# Fitting a minibinder to ribosomal protein uS19

How can a small helical protein hold on to a surface where oily and charged groups lie side by side? This site on the small ribosomal subunit protein uS19 mixes leucines, valines and prolines with acidic and polar side chains. A binder must cover the nonpolar parts while leaving the polar ones access to water or a suitable partner.

Target sequence: MSRSVSKGPFVDLHLVNKVLSARQNNDKKPIKTWSRRSTILPDFIGLTISVHNGRQHVPVFVTENMVGHKLGEFSHTRTFKGHAGDKKAAGSKR

Starting binder, 63 residues: GEERRRRIYEFYAEMRERIAKRGGRISEEELERLVDRVARKYGLEEWREDALELFRAIIRRNQ

This is the structural model for those sequences.
Amino acid sequence: MSRSVSKGPFVDLHLVNKVLSARQNNDKKPIKTWSRRSTILPDFIGLTISVHNGRQHVPVFVTENMVGHKLGEFSHTRTFKGHAGDKKAAGSKR
Amino acid sequence: GEERRRRIYEFYAEMRERIAKRGGRISEEELERLVDRVARKYGLEEWREDALELFRAIIRRNQ
């Protein structure tokens, strides 16, 4: 259920359906999704959602303080923790 | 921001509570009125259509 942008908080209904099914069945298996744009809802708390970052699904355990954030904020796209984050291309904003 | 995230949480929580008080059965017209009222309360009117689709899906699964 994807609509034009700019319509307030986005949530992918396919993801919501998976979350609701997991809660109903008390299923702790990680839920795979590609929907980095989806807003985290209270029903997601306590589940692990594996969010694709362009290379692989990154498991994200959802806690209460994550509600209202986008899933993509927690599925980092960095290649490895590391050293690439300092003075590279991003610093040319100034 | 943090304020918008809190409003999303409260909107969602209130909607789920009100739907639960009706035993999970609510007419489409009643749902539209409820979403309009609660979204206005929390300043999330721009989410109206997405919220309707979300809560329709929630209600359908609880039936």

The binder meets the target with helices 1 and 3, and each round makes its replacements in the best design so far. All structures and binding changes here are computed predictions, not observations.

## Round 1: Asp50 to Ala

True or false: Asp50 to Ala boosts the binder's affinity for the target.

Prediction: True, computed affinity goes up. Asp50, in helix 3, only grazes the target's Pro9, whereas Ala rests against it. A methyl group probably suits that nonpolar ring better than a charge does. The pose also shifts: the binder's Ile8 leaves the target's Pro9 for Pro42 and Val67, and its Tyr9 loses a hydrogen bond to the target's Glu64. Ala50 is carried forward.

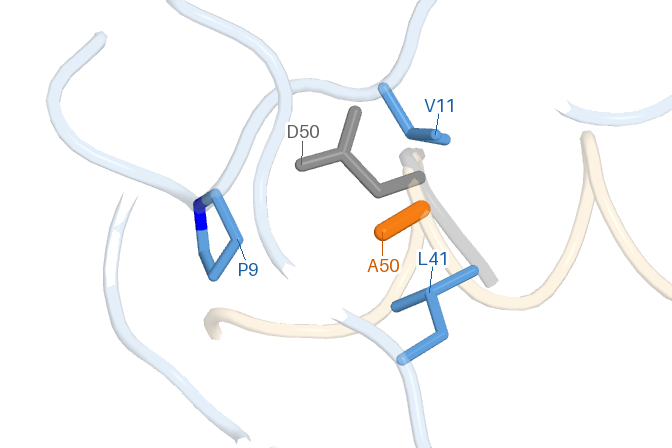
Asp50 to Ala, with the old binder laid onto the new pose, the old side chain gray, the new one orange and the target's Pro9, Val11 and Leu41 blue. Only one of the repeated predictions is pictured each time, with dashes for its possible hydrogen bonds; only those that persist from model to model count as bonds in the text.

## Round 2: Arg16 to Thr

Is binding preserved, improved or reduced following Arg16 to Thr?

Prediction: Reduced. Arg16, in helix 1, forms a salt bridge with the target's Asp43, although it also lies near the like-charged Arg23. The variant cannot be placed reliably, so its contacts are unknown, but losing the bridge is a likely cause. Arg16 stays.

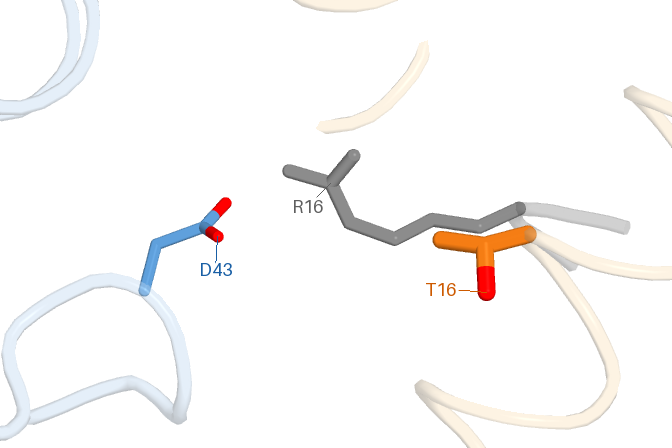
Arg16 to Thr, with the target's Asp43.

## Round 3: Arg5 to His and Glu46 to Asp

Is the variant with Arg5 to His and Glu46 to Asp a downgrade from the best design so far?

Prediction: Yes, a downgrade, with an uncertain pose. Arg5, in helix 1, hydrogen-bonds to the target's Asn65 and lies against Val67, while Glu46, in helix 3, touches the target's Pro9. Both replacements shorten the reach, but neither can be blamed individually. Both are dropped.

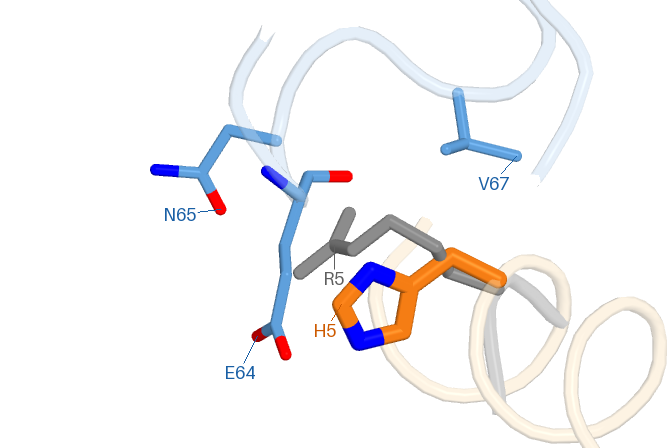
Arg5 to His, with the variant laid onto the earlier pose beside the target's Glu64, Asn65 and Val67.

## Round 4: Leu54 to Asn

Should Leu54 to Asn be adopted?

Prediction: No; it seems to undermine binding. Leu54, in helix 3, packs against the target's Leu41. No dependable pose emerges for Asn, which, being both short and polar, may offer that leucine too little hydrocarbon surface.

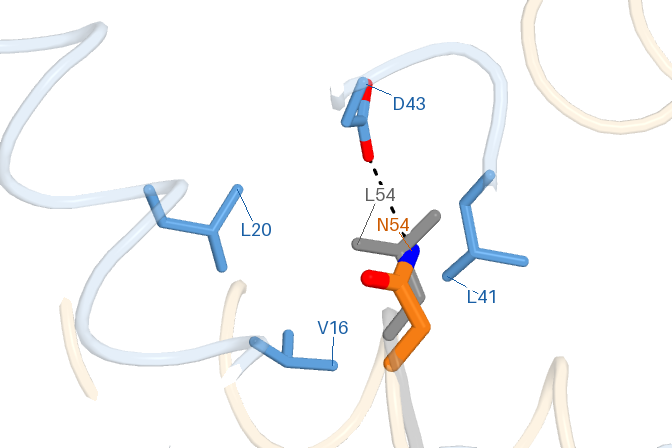
Leu54 to Asn, with the target's Val16, Leu20, Leu41 and Asp43.

## Round 5: Ala50 to Tyr

Is the Ala50 to Tyr variant a poorer binder than the best design so far?

Prediction: Yes, a poorer binder, and its placement is in doubt. Ala50 already touches the target's Pro9, so there may be no room for an aromatic ring. Ala50 stays.

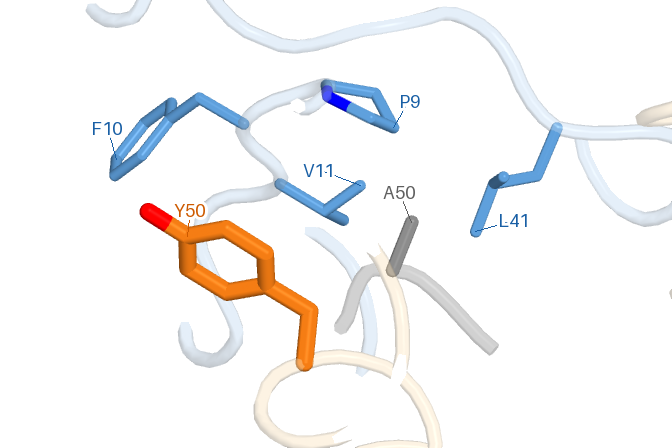
Ala50 to Tyr, with the target's Pro9, Phe10, Val11 and Leu41.

## Round 6: Leu54 to Phe

Does Leu54 to Phe help, hurt or make no difference?

Prediction: It is neutral. The ring keeps the contact with the target's Leu41 and also reaches Val16, Leu20 and Asp43. There appears to be room here, yet the wider contact brings no predicted gain, and Leu54 is retained.

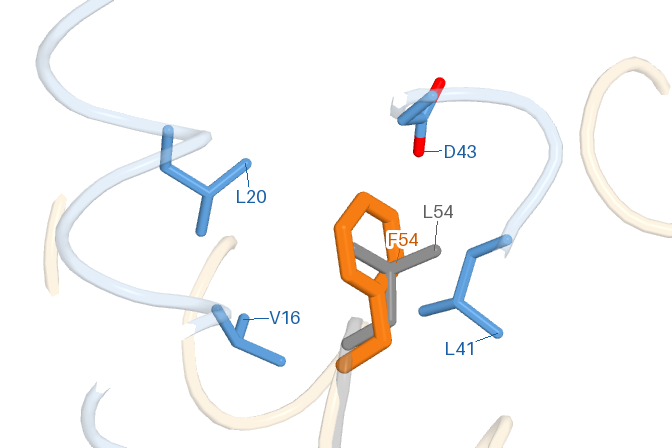
Leu54 to Phe, with the target's Val16, Leu20, Leu41 and Asp43.

## Round 7: Arg16 to Trp and Glu53 to Gln

True or false: Arg16 to Trp with Glu53 to Gln boosts affinity.

Prediction: False; computed affinity goes down, and the pose is unresolved. Trp cannot make Arg16's salt bridge with the target's Asp43. Gln removes the charge from Glu53, which sits in helix 3 against the target's Val11. Round 2 casts suspicion on the lost bridge, but this pair cannot settle the matter. Neither is kept.

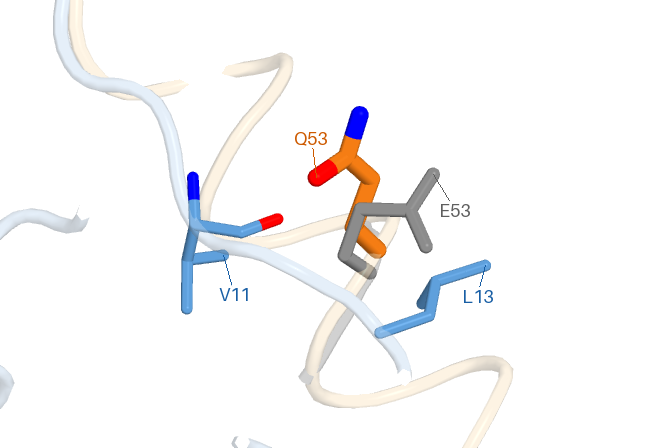
Glu53 to Gln, with the target's Val11 and Leu13.

## Round 8: Leu54 to Glu

Is binding preserved, improved or reduced following Leu54 to Glu?

Prediction: Preserved. Glu still meets the target's Leu41 and adds Val16 and Asp43, despite sharing the charge of Asp43. Its stem, longer than that of Asn, may supply enough nonpolar contact to compensate. Leu54 stays.

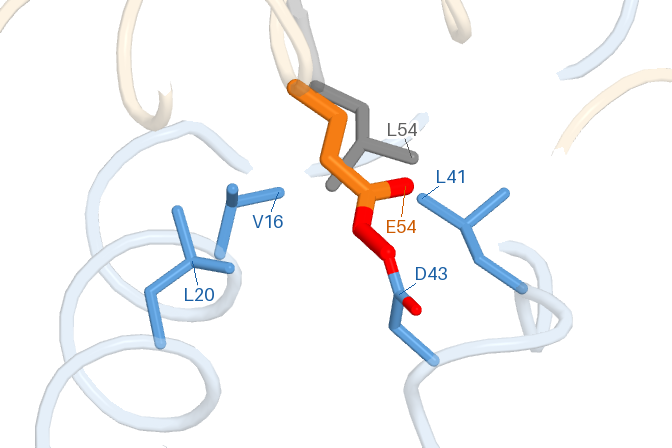
Leu54 to Glu, with the target's Val16, Leu20, Leu41 and Asp43.

## Round 9: Arg61 to Pro

Should Arg61 to Pro be considered a downgrade from the best design so far?

Prediction: Yes, a downgrade, with no trustworthy pose. Arg61, near the end of helix 3, lies along the target's Leu20 and hydrogen-bonds to Ser21. Proline lacks a backbone NH and may distort the helix. It is dropped.

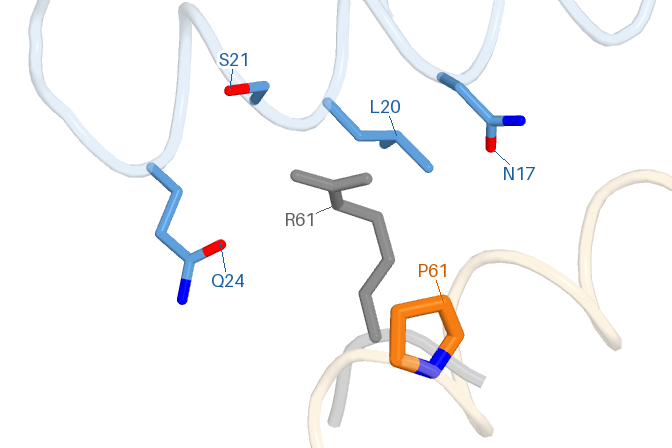
Arg61 to Pro, with the target's Asn17, Leu20, Ser21 and Gln24.

## Round 10: Arg16 to Ile

Is Arg16 to Ile worth adopting?

Prediction: No; it seems to undermine binding severely, and the variant has no reliable placement. Like Thr and Trp, Ile offers the target's Asp43 no positive partner, though that does not explain why this loss is larger.

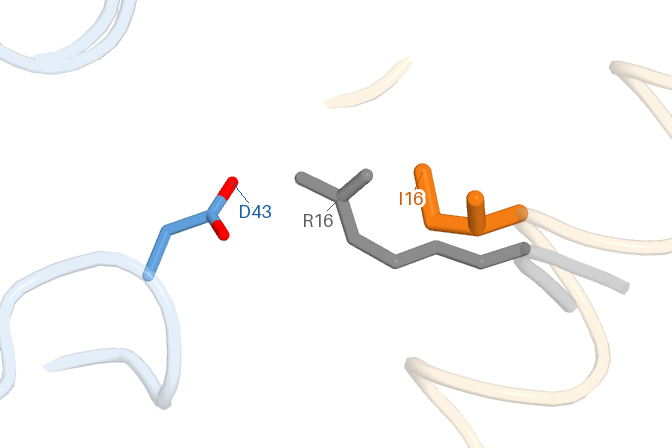
Arg16 to Ile, with the target's Asp43.

## Round 11: Leu54 to Met

Does Leu54 to Met make a poorer binder than the best design so far?

Prediction: No, an equivalent binder. Flexible Met extends from the target's Leu41 to Val16, Leu20 and Asp43, much as Phe does. Leu apparently supplies enough packing already, and it remains.

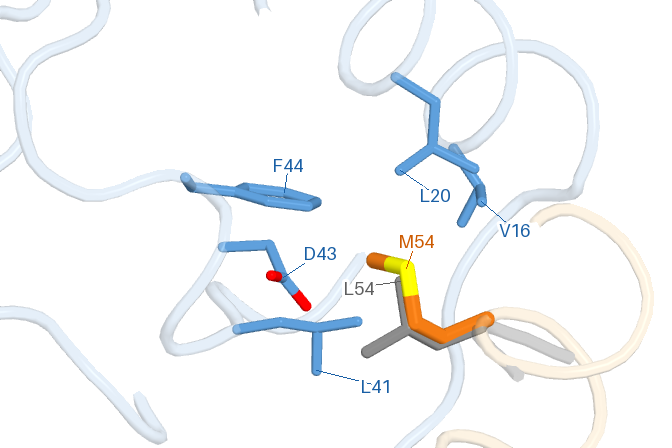
Leu54 to Met, with the target's Val16, Leu20, Leu41, Asp43 and Phe44.

## Round 12: Ala50 to Trp and Leu54 to Arg

Do Ala50 to Trp and Leu54 to Arg together help, hurt or make no difference?

Prediction: They hurt badly, leaving the pose undetermined. Trp may crowd the target's Pro9, as suspected for Tyr, while Arg brings a long, charged side chain to the contact with Leu41. Their shares of the loss are unknown, and both are discarded.

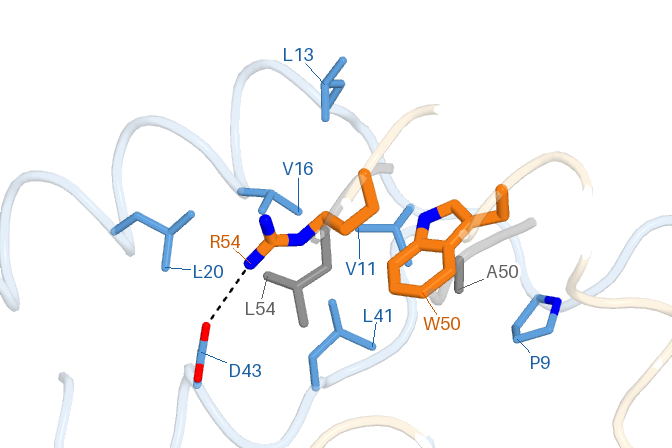
Leu54 to Arg and Ala50 to Trp, with target residues including Pro9, Val16, Leu41 and Asp43.

## Round 13: Arg61 to Gln

True or false: Arg61 to Gln boosts affinity.

Prediction: False; computed affinity stays level. Gln keeps the contact with the target's Leu20 and the hydrogen bond to Ser21, so the charge seems dispensable. Elsewhere, the binder's Tyr12 gains a hydrogen bond to the target's Asp43, while its Ile8 and Trp47 lose touch with the target's Val67 and Gly68. Arg61 stays.

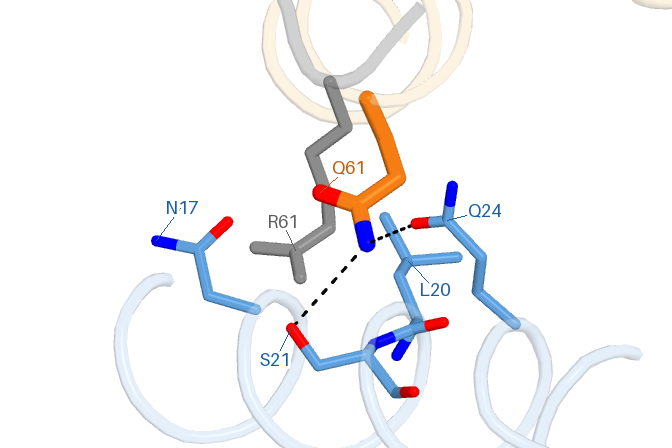
Arg61 to Gln, with the target's Asn17, Leu20, Ser21 and Gln24.

## Round 14: Tyr12 to Phe and Ile58 to Val

Is binding preserved, improved or reduced following Tyr12 to Phe and Ile58 to Val?

Prediction: Greatly improved. In helix 1, Phe12 covers the target's Leu41 and Pro42 as Tyr did. In helix 3, Val58 keeps Ile's contact with the target's Leu20. The binder's Tyr9 gains contact with the target's Val67 and a hydrogen bond to the Glu64 backbone. Shedding a hydroxyl and a carbon may let the helices settle better, but the contacts hardly explain so large a gain. Neither replacement can claim it alone, and both are carried forward.

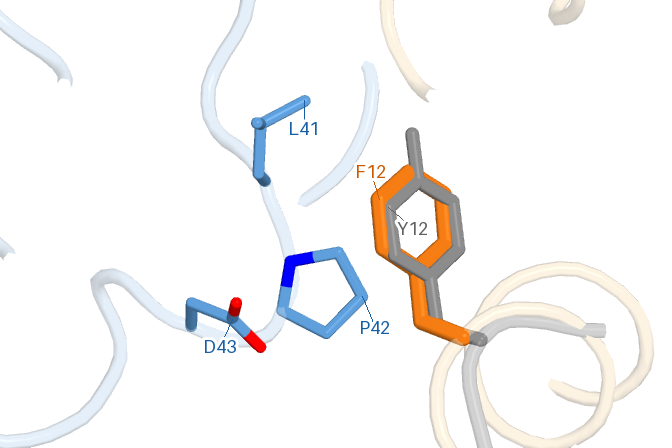
Tyr12 to Phe, with the target's Leu41, Pro42 and Asp43.

## Round 15: Phe12 to Val

Is Phe12 to Val a downgrade from the best design so far?

Prediction: Yes, a large downgrade. Val still touches the target's Pro42 but no longer reaches Leu41, and the binder's Glu53 loses contact with the target's Leu13. A full ring seems necessary to span this patch, so Phe12 stays.

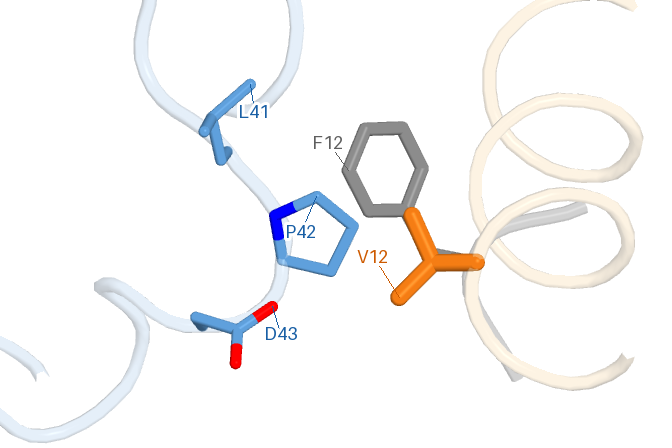
Phe12 to Val, with the target's Leu41, Pro42 and Asp43.

## Round 16: Trp47 to Phe and Ala57 to Val

Should Trp47 to Phe and Ala57 to Val be adopted together?

Prediction: No; they seem to undermine binding. Both sit in helix 3. Trp47 spans the target's Pro9, Thr39, Leu41 and Gly68, whereas Phe reaches only Pro9 and Thr39. Val57 presses on the target's Val16, Asn17 and Leu20, which Ala only brushes. The binder also loses Tyr9's hydrogen bond and Ala50's contact with the target's Pro9. Lost coverage, crowding or both could be responsible.

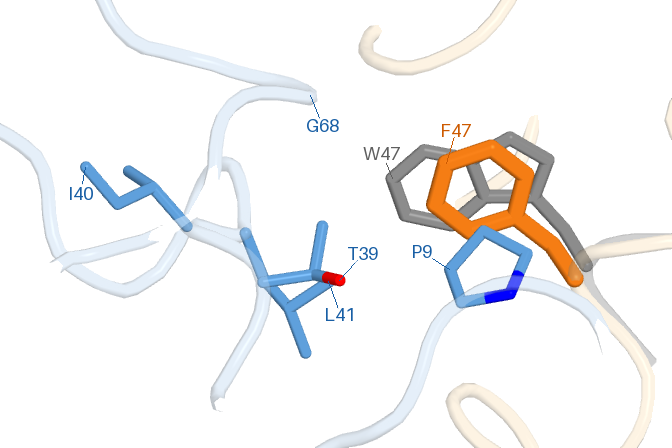
Trp47 to Phe, with the target's Pro9, Thr39, Ile40, Leu41 and Gly68.

## Round 17: Arg61 to Leu

Is the Arg61 to Leu variant a poorer binder than the best design so far?

Prediction: No, an equivalent binder. Leu keeps the contact with the target's Leu20 but gives up Ser21 and the hydrogen bond that Arg now makes to Gln24. Those polar contacts appear to add little. Arg61 is retained.

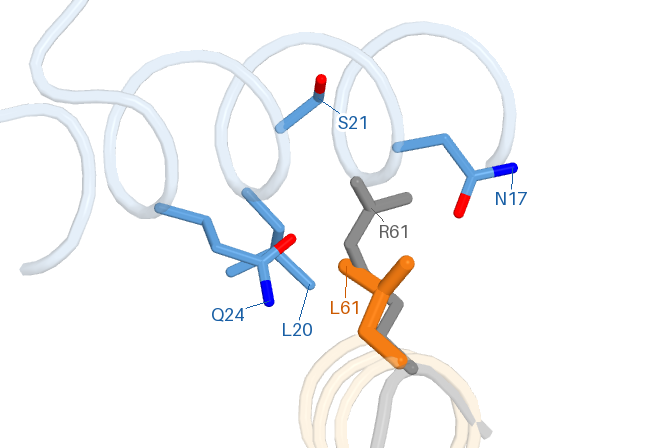
Arg61 to Leu, with the target's Asn17, Leu20, Ser21 and Gln24.

## Round 18: Tyr9 to Ile

Does Tyr9 to Ile help, hurt or make no difference?

Prediction: It helps. Tyr9, in helix 1, touches the target's Pro42, Ile45, Glu64 and Val67 and hydrogen-bonds to the Glu64 backbone. Ile retains only the packing against Pro42 and Glu64. The contacts do not explain the gain, though a compact side chain may fit with less strain. Ile9 is carried forward.

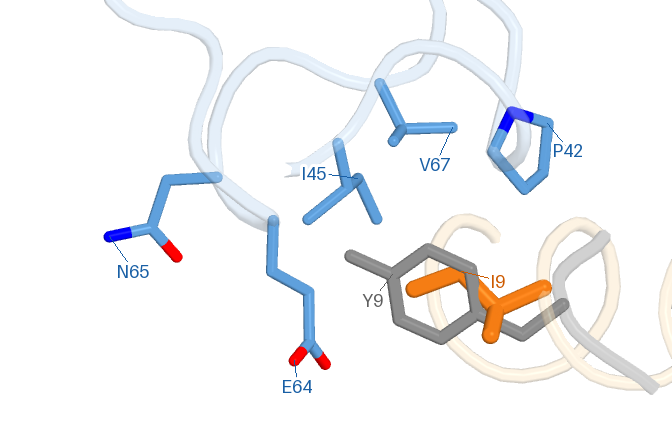
Tyr9 to Ile, with the target's Pro42, Ile45, Glu64, Asn65 and Val67.

## Round 19: Glu53 to Gln

True or false: Glu53 to Gln alone boosts affinity.

Prediction: False; computed affinity stays level. Both side chains lie against the target's Val11 and Leu13, and Gln adds a hydrogen bond to the Val11 backbone. This points to Trp16 as the problem in round 7, although the binder has changed since. Glu53 stays.

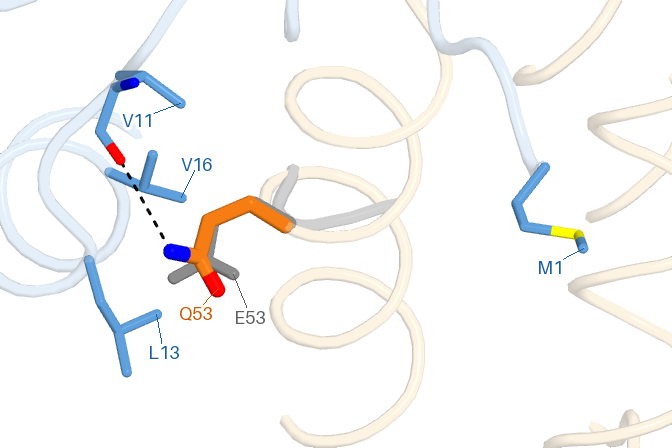
Glu53 to Gln, with the target's Met1, Val11, Leu13 and Val16.

## The resulting design

The best design overall comes from round 18 and carries Tyr9 to Ile, Tyr12 to Phe, Asp50 to Ala and Ile58 to Val. It is predicted to bind far better than the starting design, with a confidently modelled interface.

Final sequence: GEERRRRIIEFFAEMRERIAKRGGRISEEELERLVDRVARKYGLEEWREAALELFRAVIRRNQ

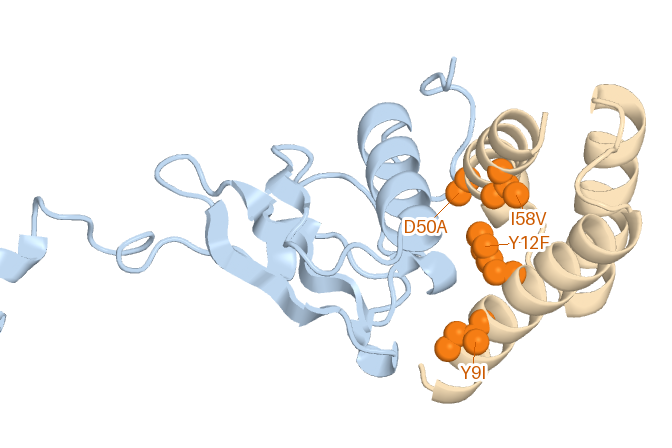
The final complex, with the target pale blue, the binder pale orange and side chains that differ from the start as orange spheres.

## What does this target want from a binder?

The predictions favor well-fitted nonpolar packing beside a salt bridge. On helix 1, they favor Phe12 over the target's Leu41 and Pro42, a compact Ile9 beside Pro42, and Arg16 paired with the target's Asp43. On helix 3, they favor a small, uncharged Ala50 against the target's Pro9. The binder's broad Trp47 and its Val58 also belong to the preferred interface, though neither is tested alone.

Other binder positions are more forgiving. Position 54 accepts Leu, Phe, Met or even Glu, position 61 accepts Arg, Gln or Leu, and position 53 accepts Glu or Gln. The predictions argue against removing the positive charge at 16, shrinking the ring at 12 to Val, or placing a bulky ring at 50, Asn at 54 or Pro at 61. Extra contacts and hydrogen bonds do not by themselves raise predicted affinity here.